# Minibinder mutations against a MaoC dehydratase-like protein

The target is a MaoC dehydratase-like protein from Nocardiaceae.

Target sequence: MTTSLAELSPDLAGRELPGDHTTVTEYESRIADHALLRPSDDRTQAHSLWFLVIALRGMGISVEELCTLAHKRPQDTLLFGTCEIEQRHPLEVGSTYRTTATITDTGRRTTRDGSVLDSVTVVVTVFDDTERDMGSVESVYLFKRGRE

Starting binder: MPDFYLKVSIVSLLSEKNYKKFAKKLVNSFFKKENSKLKIDESIMSEDERKGYLKALYKLFFGR

Structure prediction before any mutation:
Amino acid sequence: MTTSLAELSPDLAGRELPGDHTTVTEYESRIADHALLRPSDDRTQAHSLWFLVIALRGMGISVEELCTLAHKRPQDTLLFGTCEIEQRHPLEVGSTYRTTATITDTGRRTTRDGSVLDSVTVVVTVFDDTERDMGSVESVYLFKRGRE
Amino acid sequence: MPDFYLKVSIVSLLSEKNYKKFAKKLVNSFFKKENSKLKIDESIMSEDERKGYLKALYKLFFGR
């Protein structure tokens, strides 16, 4: 039964998530570079993809916990929608980065097939060990609400 | 210091069983941004190799 409880909490926008630390290891960086067919011209700098890797790991909560915050039911579908990566400085292979994470927005819309689509926007900001802002990632998670 | 900006629209199931679609869309978005000179050519890799790298790439996002 689709109930009024299938709605996002109104206080979800603005909520700070725990954040985390993520290390760009040499092993994982080689995997990423190979999967991206990256030229090996500069192996000391991580591919910009690592901002998204760090952002997804660095919320400080699991995907399951995010689903709980969004009141996901078994009939609902979690989709990864969009992300916006803003790199202010290159990341270094071997370095550990600290993240902060905030749910900055939520929304609801109706899709063309009549389904309700809820969105949760998370902004993760990446800091190095001197607290320099390395960049940020805005990710939109989508919850397609199942009927009934 | 270089500024890098990328907006990616994936709209893909976020599940371990659908890792290939998610990872492939993400990789393609980065190739489009970086100029298609380094296009993914699936004929360069065997099917098994490609599956292995896409699975590994997906796992980078969610760790262990």
């Amino acid at each position: 039964m689709t109930t009024s409880l299938a709605e996002l909490s109104p206080d979800l926008a603005g909520r700070e998530l725990p954040g985390d630390h993520t290390t760009v290891t040499e092993y994982e960086s080689r995997i990423a570079d190979h999967a991206l067919l990256r030229p090996s011209d500069d192996r000391t700098q991580a591919h910009s993809l690592w901002f998204l890797v760090i952002a997804l790991r660095g919320m400080g909560i699991s995907v399951e916990e995010l689903c709980t915050l969004a009141h996901k039911r078994p009939q609902d579908t979690l989709l990864f929608g969009t992300c916006e990566i803003e790199q202010r400085h290159p990341l270094e292979v071997g370095s550990t980065y600290r993240t902060t994470a905030t749910i900055t927005d939520t929304g609801r819309r109706t899709t063309r097939d009549g389904s309700v689509l809820d969105s949760v926007t998370v902004v993760v900001t990446v800091f190095d060990d001197t607290e320099r802002d390395m960049g940020s990632v805005e990710s939109v998670y989508l919850f397609k609400r199942g009927r009934e | 210091m270089p500024d890098f900006y990328l907006k990616v629209s994936i709209v893909s199931l976020l599940s371990e069983k659908n890792y290939k679609k998610f990872a492939k869309k993400l990789v393609n978005s980065f190739f489009k941004k970086e100029n298609s000179k380094l296009k993914i050519d699936e004929s360069i890799m065997s099917e098994d190799e490609r599956k292995g790298y896409l699975k590994a790439l997906y796992k980078l996002f969610f760790g262990r």

All structures and outcomes here are computed, and none reflects a measured affinity.

## The binder's strands, loops and second helix

Step 1 combines Phe4Thr and Leu60Tyr in the binder. Phe4 rests against target Ser48 and Gln87, and Leu60 against target Glu28, Ala32 and Val53. The variant ranks far lower than the starting design, which remains the running best. It cannot be placed reliably, and either the lost ring at 4 or the added bulk at 60 could be responsible.

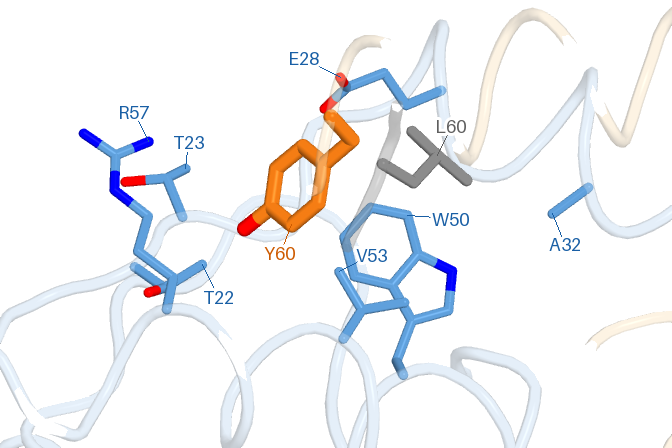
Leu60Tyr near target Glu28, Ala32 and Val53, with the old side chain gray, the new one orange and target residues blue. Only one of the repeated predictions is pictured each time, with dashes for its possible hydrogen bonds; only those that persist from model to model count as bonds in the text.

Step 2 makes Ser12Glu, where the serine pairs its backbone with target Phe80. Predicted binding is stronger, and this becomes the running best. Glu12 keeps the same pairing while binder Leu13 loses touch with target Leu79, so the contacts leave the gain unexplained.

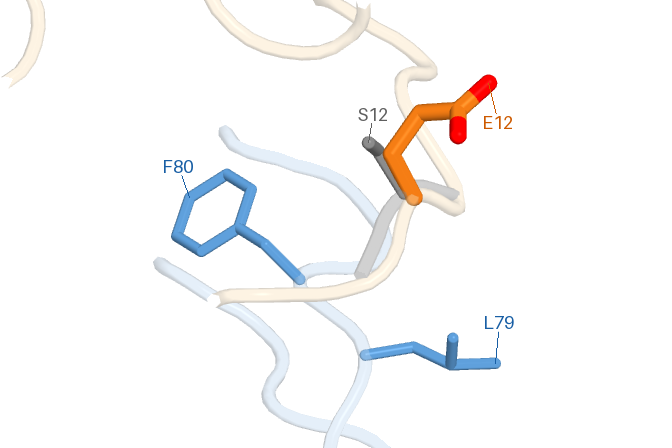
Ser12Glu beside target Leu79 and Phe80.

Step 3 introduces Pro2Asn and Ser36Arg at loop positions with no lasting target contact. The pair ranks higher, and both are carried forward. Asn2 makes a backbone hydrogen bond to target Gln87 and touches Pro90, while Arg36 bonds to the backbone of target Leu36 and Leu37. Either new anchor may account for the gain.

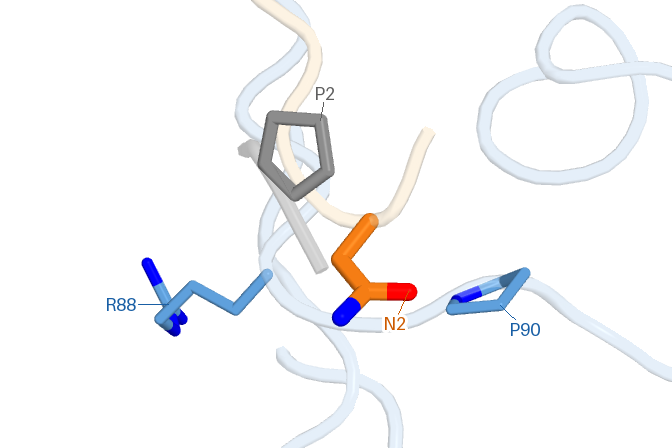
Pro2Asn near target Arg88 and Pro90, with the old binder overlaid on the new pose.

## The second strand

Step 4 tests Leu13Glu, replacing a leucine that again lies against target Leu79 in the running best. Predicted affinity is much lower, and the mutation is dropped. Glu13 touches target Thr77 instead, and binder Leu57 parts from target Leu49. Losing the nonpolar contact with Leu79 plausibly contributes.

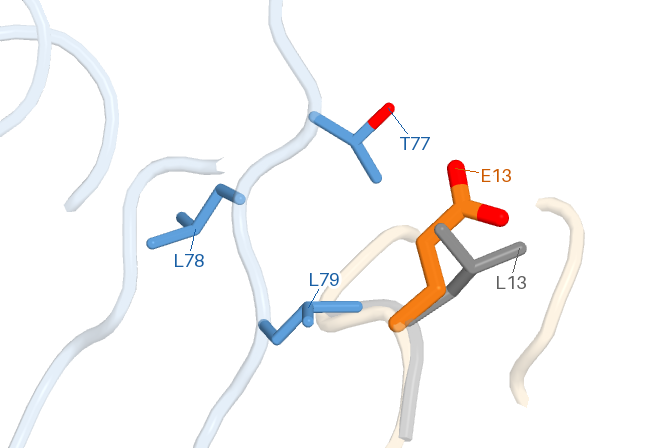
Leu13Glu beside target Thr77, Leu78 and Leu79.

Step 5 pairs Val11Phe with Phe22Leu. Val11 sits on target Gly81 and pairs its backbone with Phe80 and Gly81, while binder Phe22 leans on that same Phe80. The variant ranks far lower and is discarded. Neither new residue holds a contact, suggesting that one or both disrupt the fit around Phe80.

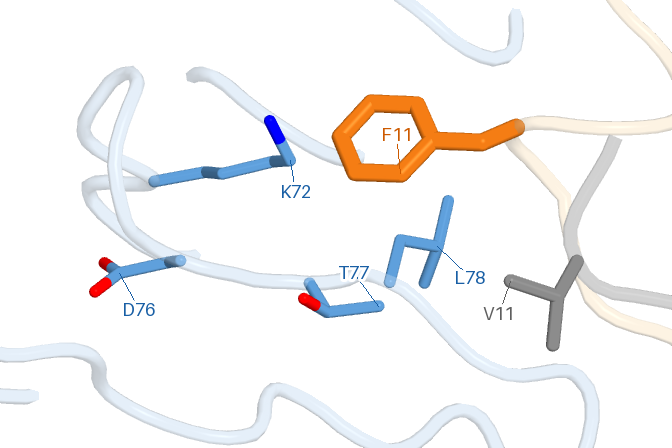
Val11Phe with target Asp76, Thr77 and Leu78, the old binder overlaid on the new pose.

Step 6 changes the valine over target Gly81 alone, as Val11Asn. Predicted binding is much weaker, so valine stays. No dependable binding arrangement emerges. Valine is compact, nonpolar and inclined to form strands, a combination that probably suits this site and that neither asparagine nor phenylalanine offers.

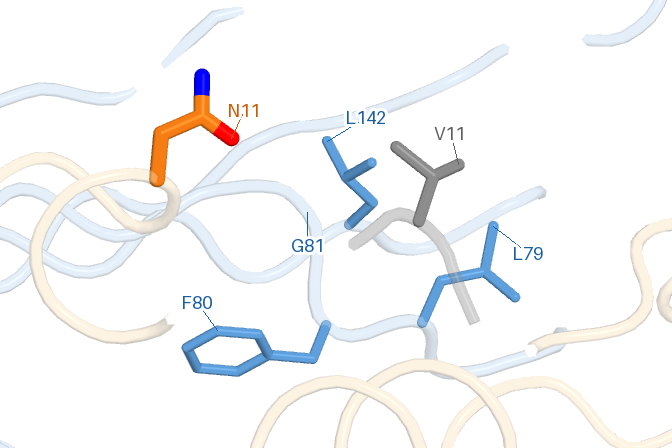
Val11Asn overlaid on the earlier pose, near target Leu79, Phe80 and Gly81.

## The paired strands and their surroundings

Step 7 makes Tyr5Glu and Glu12Gln. Tyr5 lies against target Glu84 and hydrogen-bonds to it, and Glu12 pairs with the backbone of target Phe80. The variant ranks far lower and is set aside. Its placement is uncertain. Repulsion between Glu5 and target Glu84 is a plausible cause, though Gln12 may contribute.

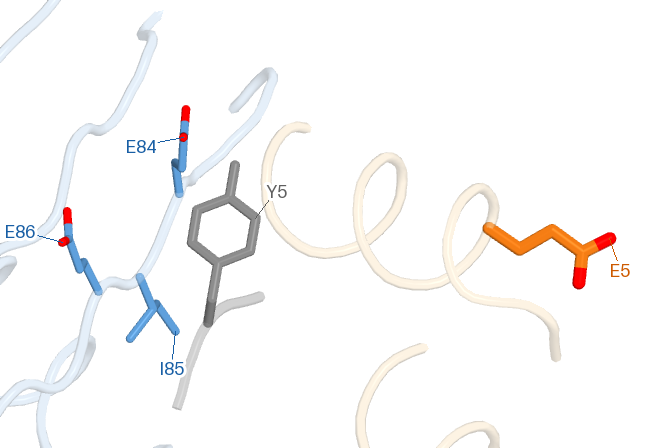
Tyr5Glu overlaid on the earlier pose, beside target Glu84, Ile85 and Glu86.

Step 8 combines Val11Leu, Arg50Met and Leu60Lys. Val11 covers target Gly81, Arg50 touches target Leu37 and bonds to the Ala35 backbone, and Leu60 meets target Glu28 and Ala32. Predicted affinity is far lower, and none is kept. The model settles on no clear complex. Lost branching near the backbone at 11, a lost hydrogen-bond donor at 50 and new charge at 60 are all possible causes.

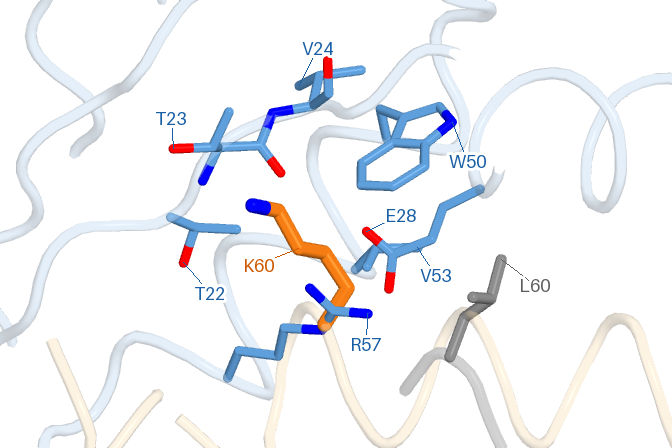
Leu60Lys overlaid on the earlier pose, near target Glu28, Trp50, Val53 and Arg57.

Step 9 introduces Leu6Gln, Ile10Phe and Met45Arg. Leu6 pairs with the backbone of target Ile85, Ile10 touches target Phe80 and pairs with Gly81, and Met45 contacts target Leu37. This set ranks much lower and is rejected. Gln6 and Phe10 preserve the old contacts, but Arg45 leaves the target, and binder Val11 and Asn2 lose their backbone bonds to it. The strand pairing appears loosened, though no single mutation can be blamed.

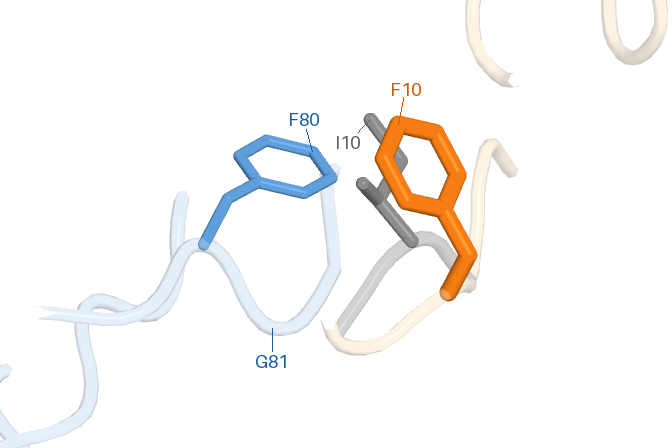
Ile10Phe beside target Phe80 and Gly81.

Step 10 joins Val8Phe to Leu13Glu. Val8 touches and pairs with target Cys83, and Leu13 contacts target Leu79. Predicted binding is essentially unchanged, and the running best stands. Phe8 retains the Cys83 contacts, Glu13 again meets target Thr77, and binder Phe61 loses target Leu49. Since Leu13Glu alone is costly, Phe8 seems to compensate, although the contacts do not show how.

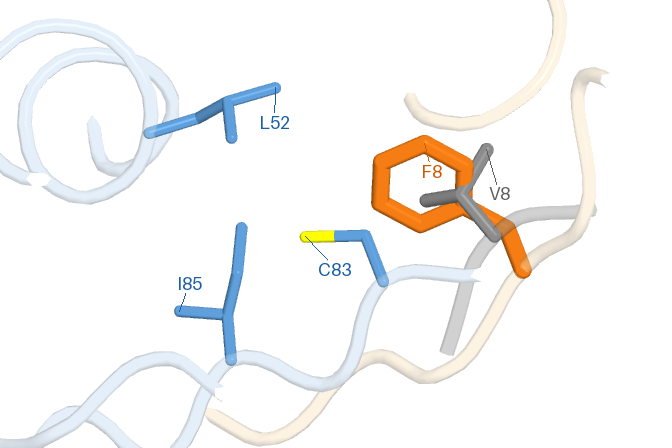
Val8Phe among target Leu52, Cys83 and Ile85.

## The helices and neighboring positions

Step 11 makes Glu34Asp, shortening a side chain that hydrogen-bonds to target His47. The variant ranks lower, so glutamate is retained. Asp34 holds no contact, and binder Ile40 slips off target Leu37. With the charge unchanged, the likely problem is reach.

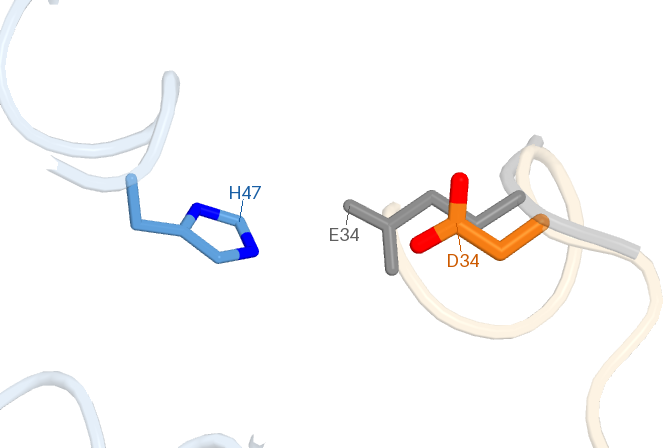
Glu34Asp near target His47.

Step 12 combines Lys7Arg and Leu54Arg. Lys7 lies along target Glu84, whereas Leu54 has no regular target partner. Predicted binding is far weaker, and both are dropped. The complex is too uncertain to assign contacts. Arg54 might disturb the binder's own packing, but the mutations are not tested separately.

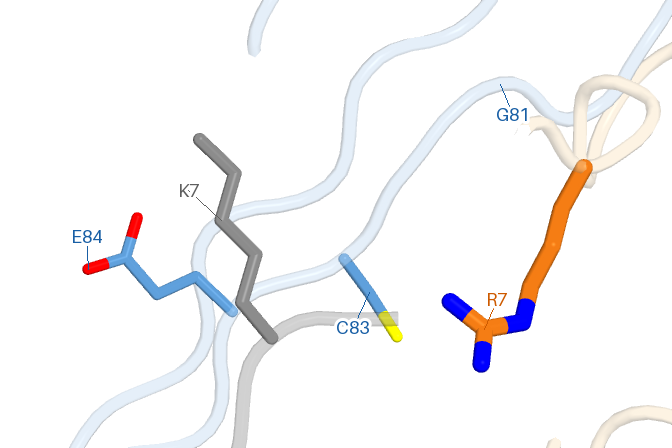
Lys7Arg overlaid on the earlier pose, near target Gly81, Cys83 and Glu84.

Step 13 makes Leu57Gly, removing a side chain that spans target Ala32, Ala35 and Leu49. The variant ranks far lower and is not kept. Gly57 makes no sustained contact, binder Leu60 trades target Glu28 for Trp50 and Val53, and binder Arg50 loses its bond to target Ala35. Glycine probably leaves a nonpolar patch unfilled and may also destabilize the helix.

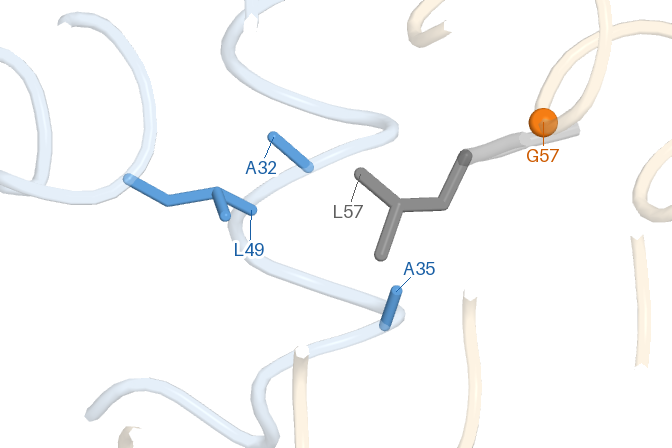
Leu57Gly facing target Ala32, Ala35 and Leu49.

Step 14 introduces Asp3Tyr, Leu26Ile and Arg50His. Asp3 only grazes target Gln87 and Arg88, Leu26 touches target Leu49 and Leu52, and Arg50 engages target Ala35 and Leu37. Predicted affinity is higher, and all three enter the running best. Tyr3 lies against target Glu86 and hydrogen-bonds to it, while Ile26 keeps only target Leu52. His50 preserves arginine's contacts and also nestles against target Ala35. Replacing an acid near Glu86 with a hydrogen-bond donor may help, but the credit cannot be divided.

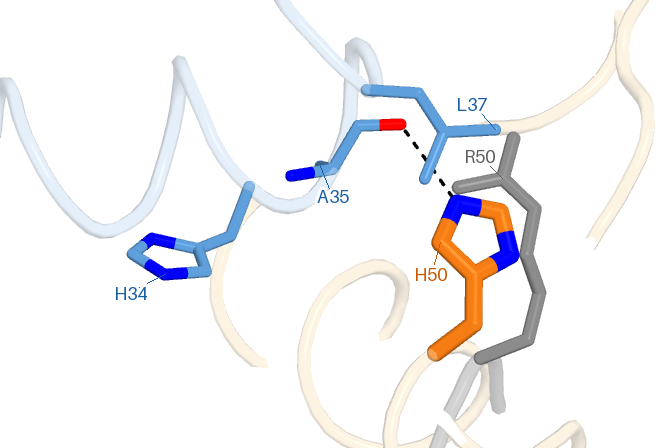
Arg50His beside target His34, Ala35 and Leu37.

Step 15 makes Ile10Val, Ser43Ala and Leu60Ile. Ile10 engages target Phe80 and Gly81, Ser43 has no stable contact, and Leu60 now touches target Glu28 and Ile31. The variant ranks about level, leaving the running best in place. Val10 keeps its partners and Ala43 gains none. Ile60 adds target Trp50, Val53 and a backbone bond to Arg57, while binder Met1 loses its bond to target Gln87. These conservative mutations seem tolerated together, but the added contacts bring no net gain.

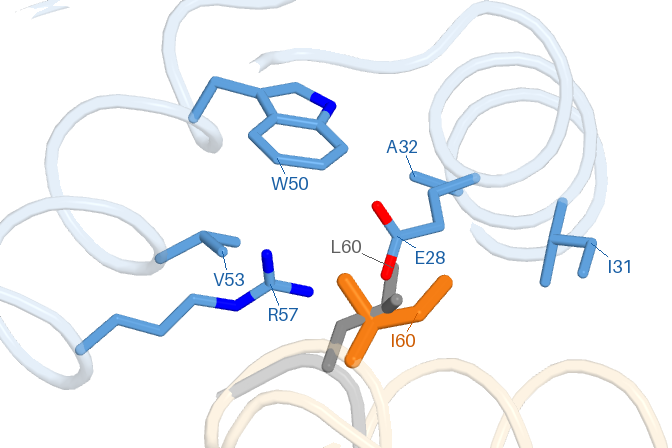
Leu60Ile among target Glu28, Ile31, Trp50, Val53 and Arg57.

Step 16 pairs Leu57Arg with Phe61Tyr. Leu57 covers target Ala32, Ala35 and Leu49, and Phe61 sits among target Leu49, Leu52, Val53 and Leu56. The pair ranks far lower and is discarded. No trustworthy complex results, perhaps because this nonpolar surface accommodates a charge, a hydroxyl or both poorly.

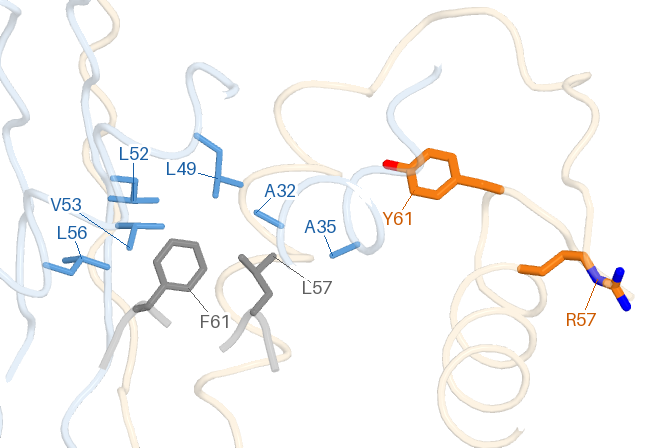
Leu57Arg and Phe61Tyr overlaid on the earlier pose, near target Ala35, Leu49, Leu52, Val53 and Leu56.

Step 17 tests Val27Tyr, where valine touches target Leu36. Predicted binding is weaker, and valine remains. Tyr27 meets the same leucine, while binder Met1 exchanges its bond to target Gln87 for contact with His89. The ring may be too bulky, though the contacts give no clear explanation.

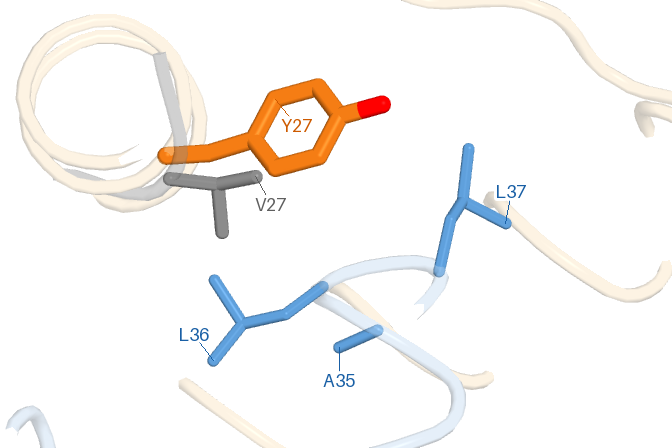
Val27Tyr near target Ala35, Leu36 and Leu37.

Step 18 combines Ser9Phe, Ile10Val and Phe61Ala. Ser9 brushes target Gly81 and Thr82, Ile10 engages target Phe80 and Gly81, and Phe61 covers target Leu49, Leu52, Val53 and Leu56. The variant ranks far lower, and none is retained. The binder shifts: Phe9 and Val10 lose touch, Ala61 reaches only target Leu56, and bonds to target Glu86 and Gln87 disappear. Because Val10 is tolerated in step 15, the lost ring at 61 and the new one at 9 are the likelier causes.

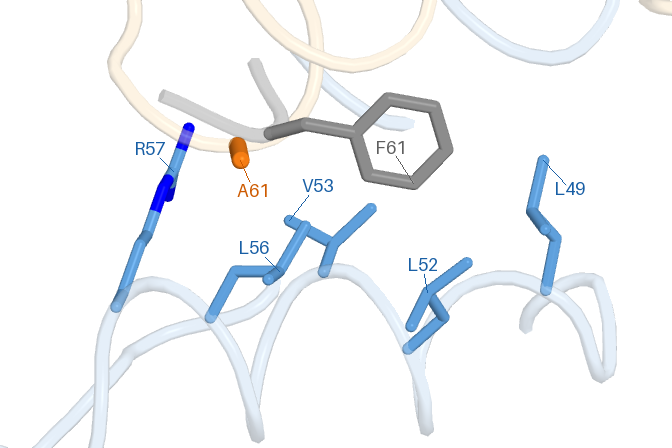
Phe61Ala facing target Leu49, Leu52, Val53 and Leu56.

## The overall best design

The design from step 14 is the overall best, carrying Pro2Asn, Asp3Tyr, Ser12Glu, Leu26Ile, Ser36Arg and Arg50His. It ranks far higher than the start, and its interface is predicted with confidence.

Final binder: MNYFYLKVSIVELLSEKNYKKFAKKIVNSFFKKENRKLKIDESIMSEDEHKGYLKALYKLFFGR

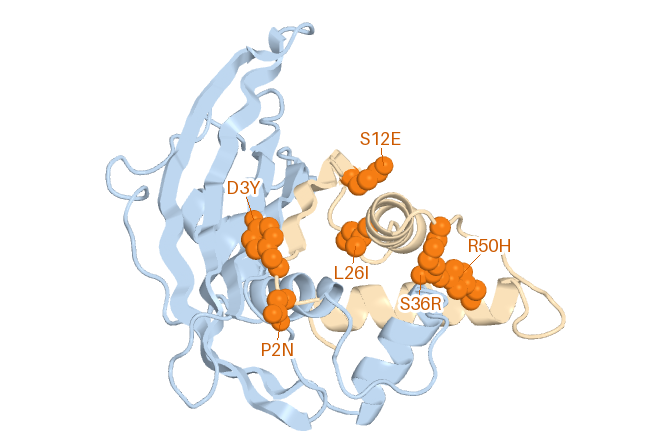
The final complex, with the target pale blue, the binder pale orange and side chains that differ from the start as orange spheres.

## What the predictions favor

The predictions favor a binder whose strands pair with the target backbone from Leu78 to His89. Binder position 11 suits valine, and position 13 prefers leucine to glutamate unless Phe8 is present. The higher-ranking designs keep Phe4 against target Ser48 and Gln87, Glu12 in the strand, and Phe22 against target Phe80.

Against the target helices, the predictions favor nonpolar side chains: valine at binder position 27, leucine at 57, leucine or isoleucine at 60, and phenylalanine at 61. Polar groups at the margins complete the modelled interface. Binder Tyr3 and Tyr5 bond to target Glu86 and Glu84, binder Glu34 reaches target His47, and binder Arg36 and His50 bond to the target backbone from Ala35 to Leu37.

Single mutations argue against asparagine at 11, a shorter acid at 34, tyrosine at 27 and glycine at 57. With less certainty, combined mutations argue against larger residues at 11, an acid facing target Glu84, charge at 57 or 60, and a smaller or more polar side chain at 61.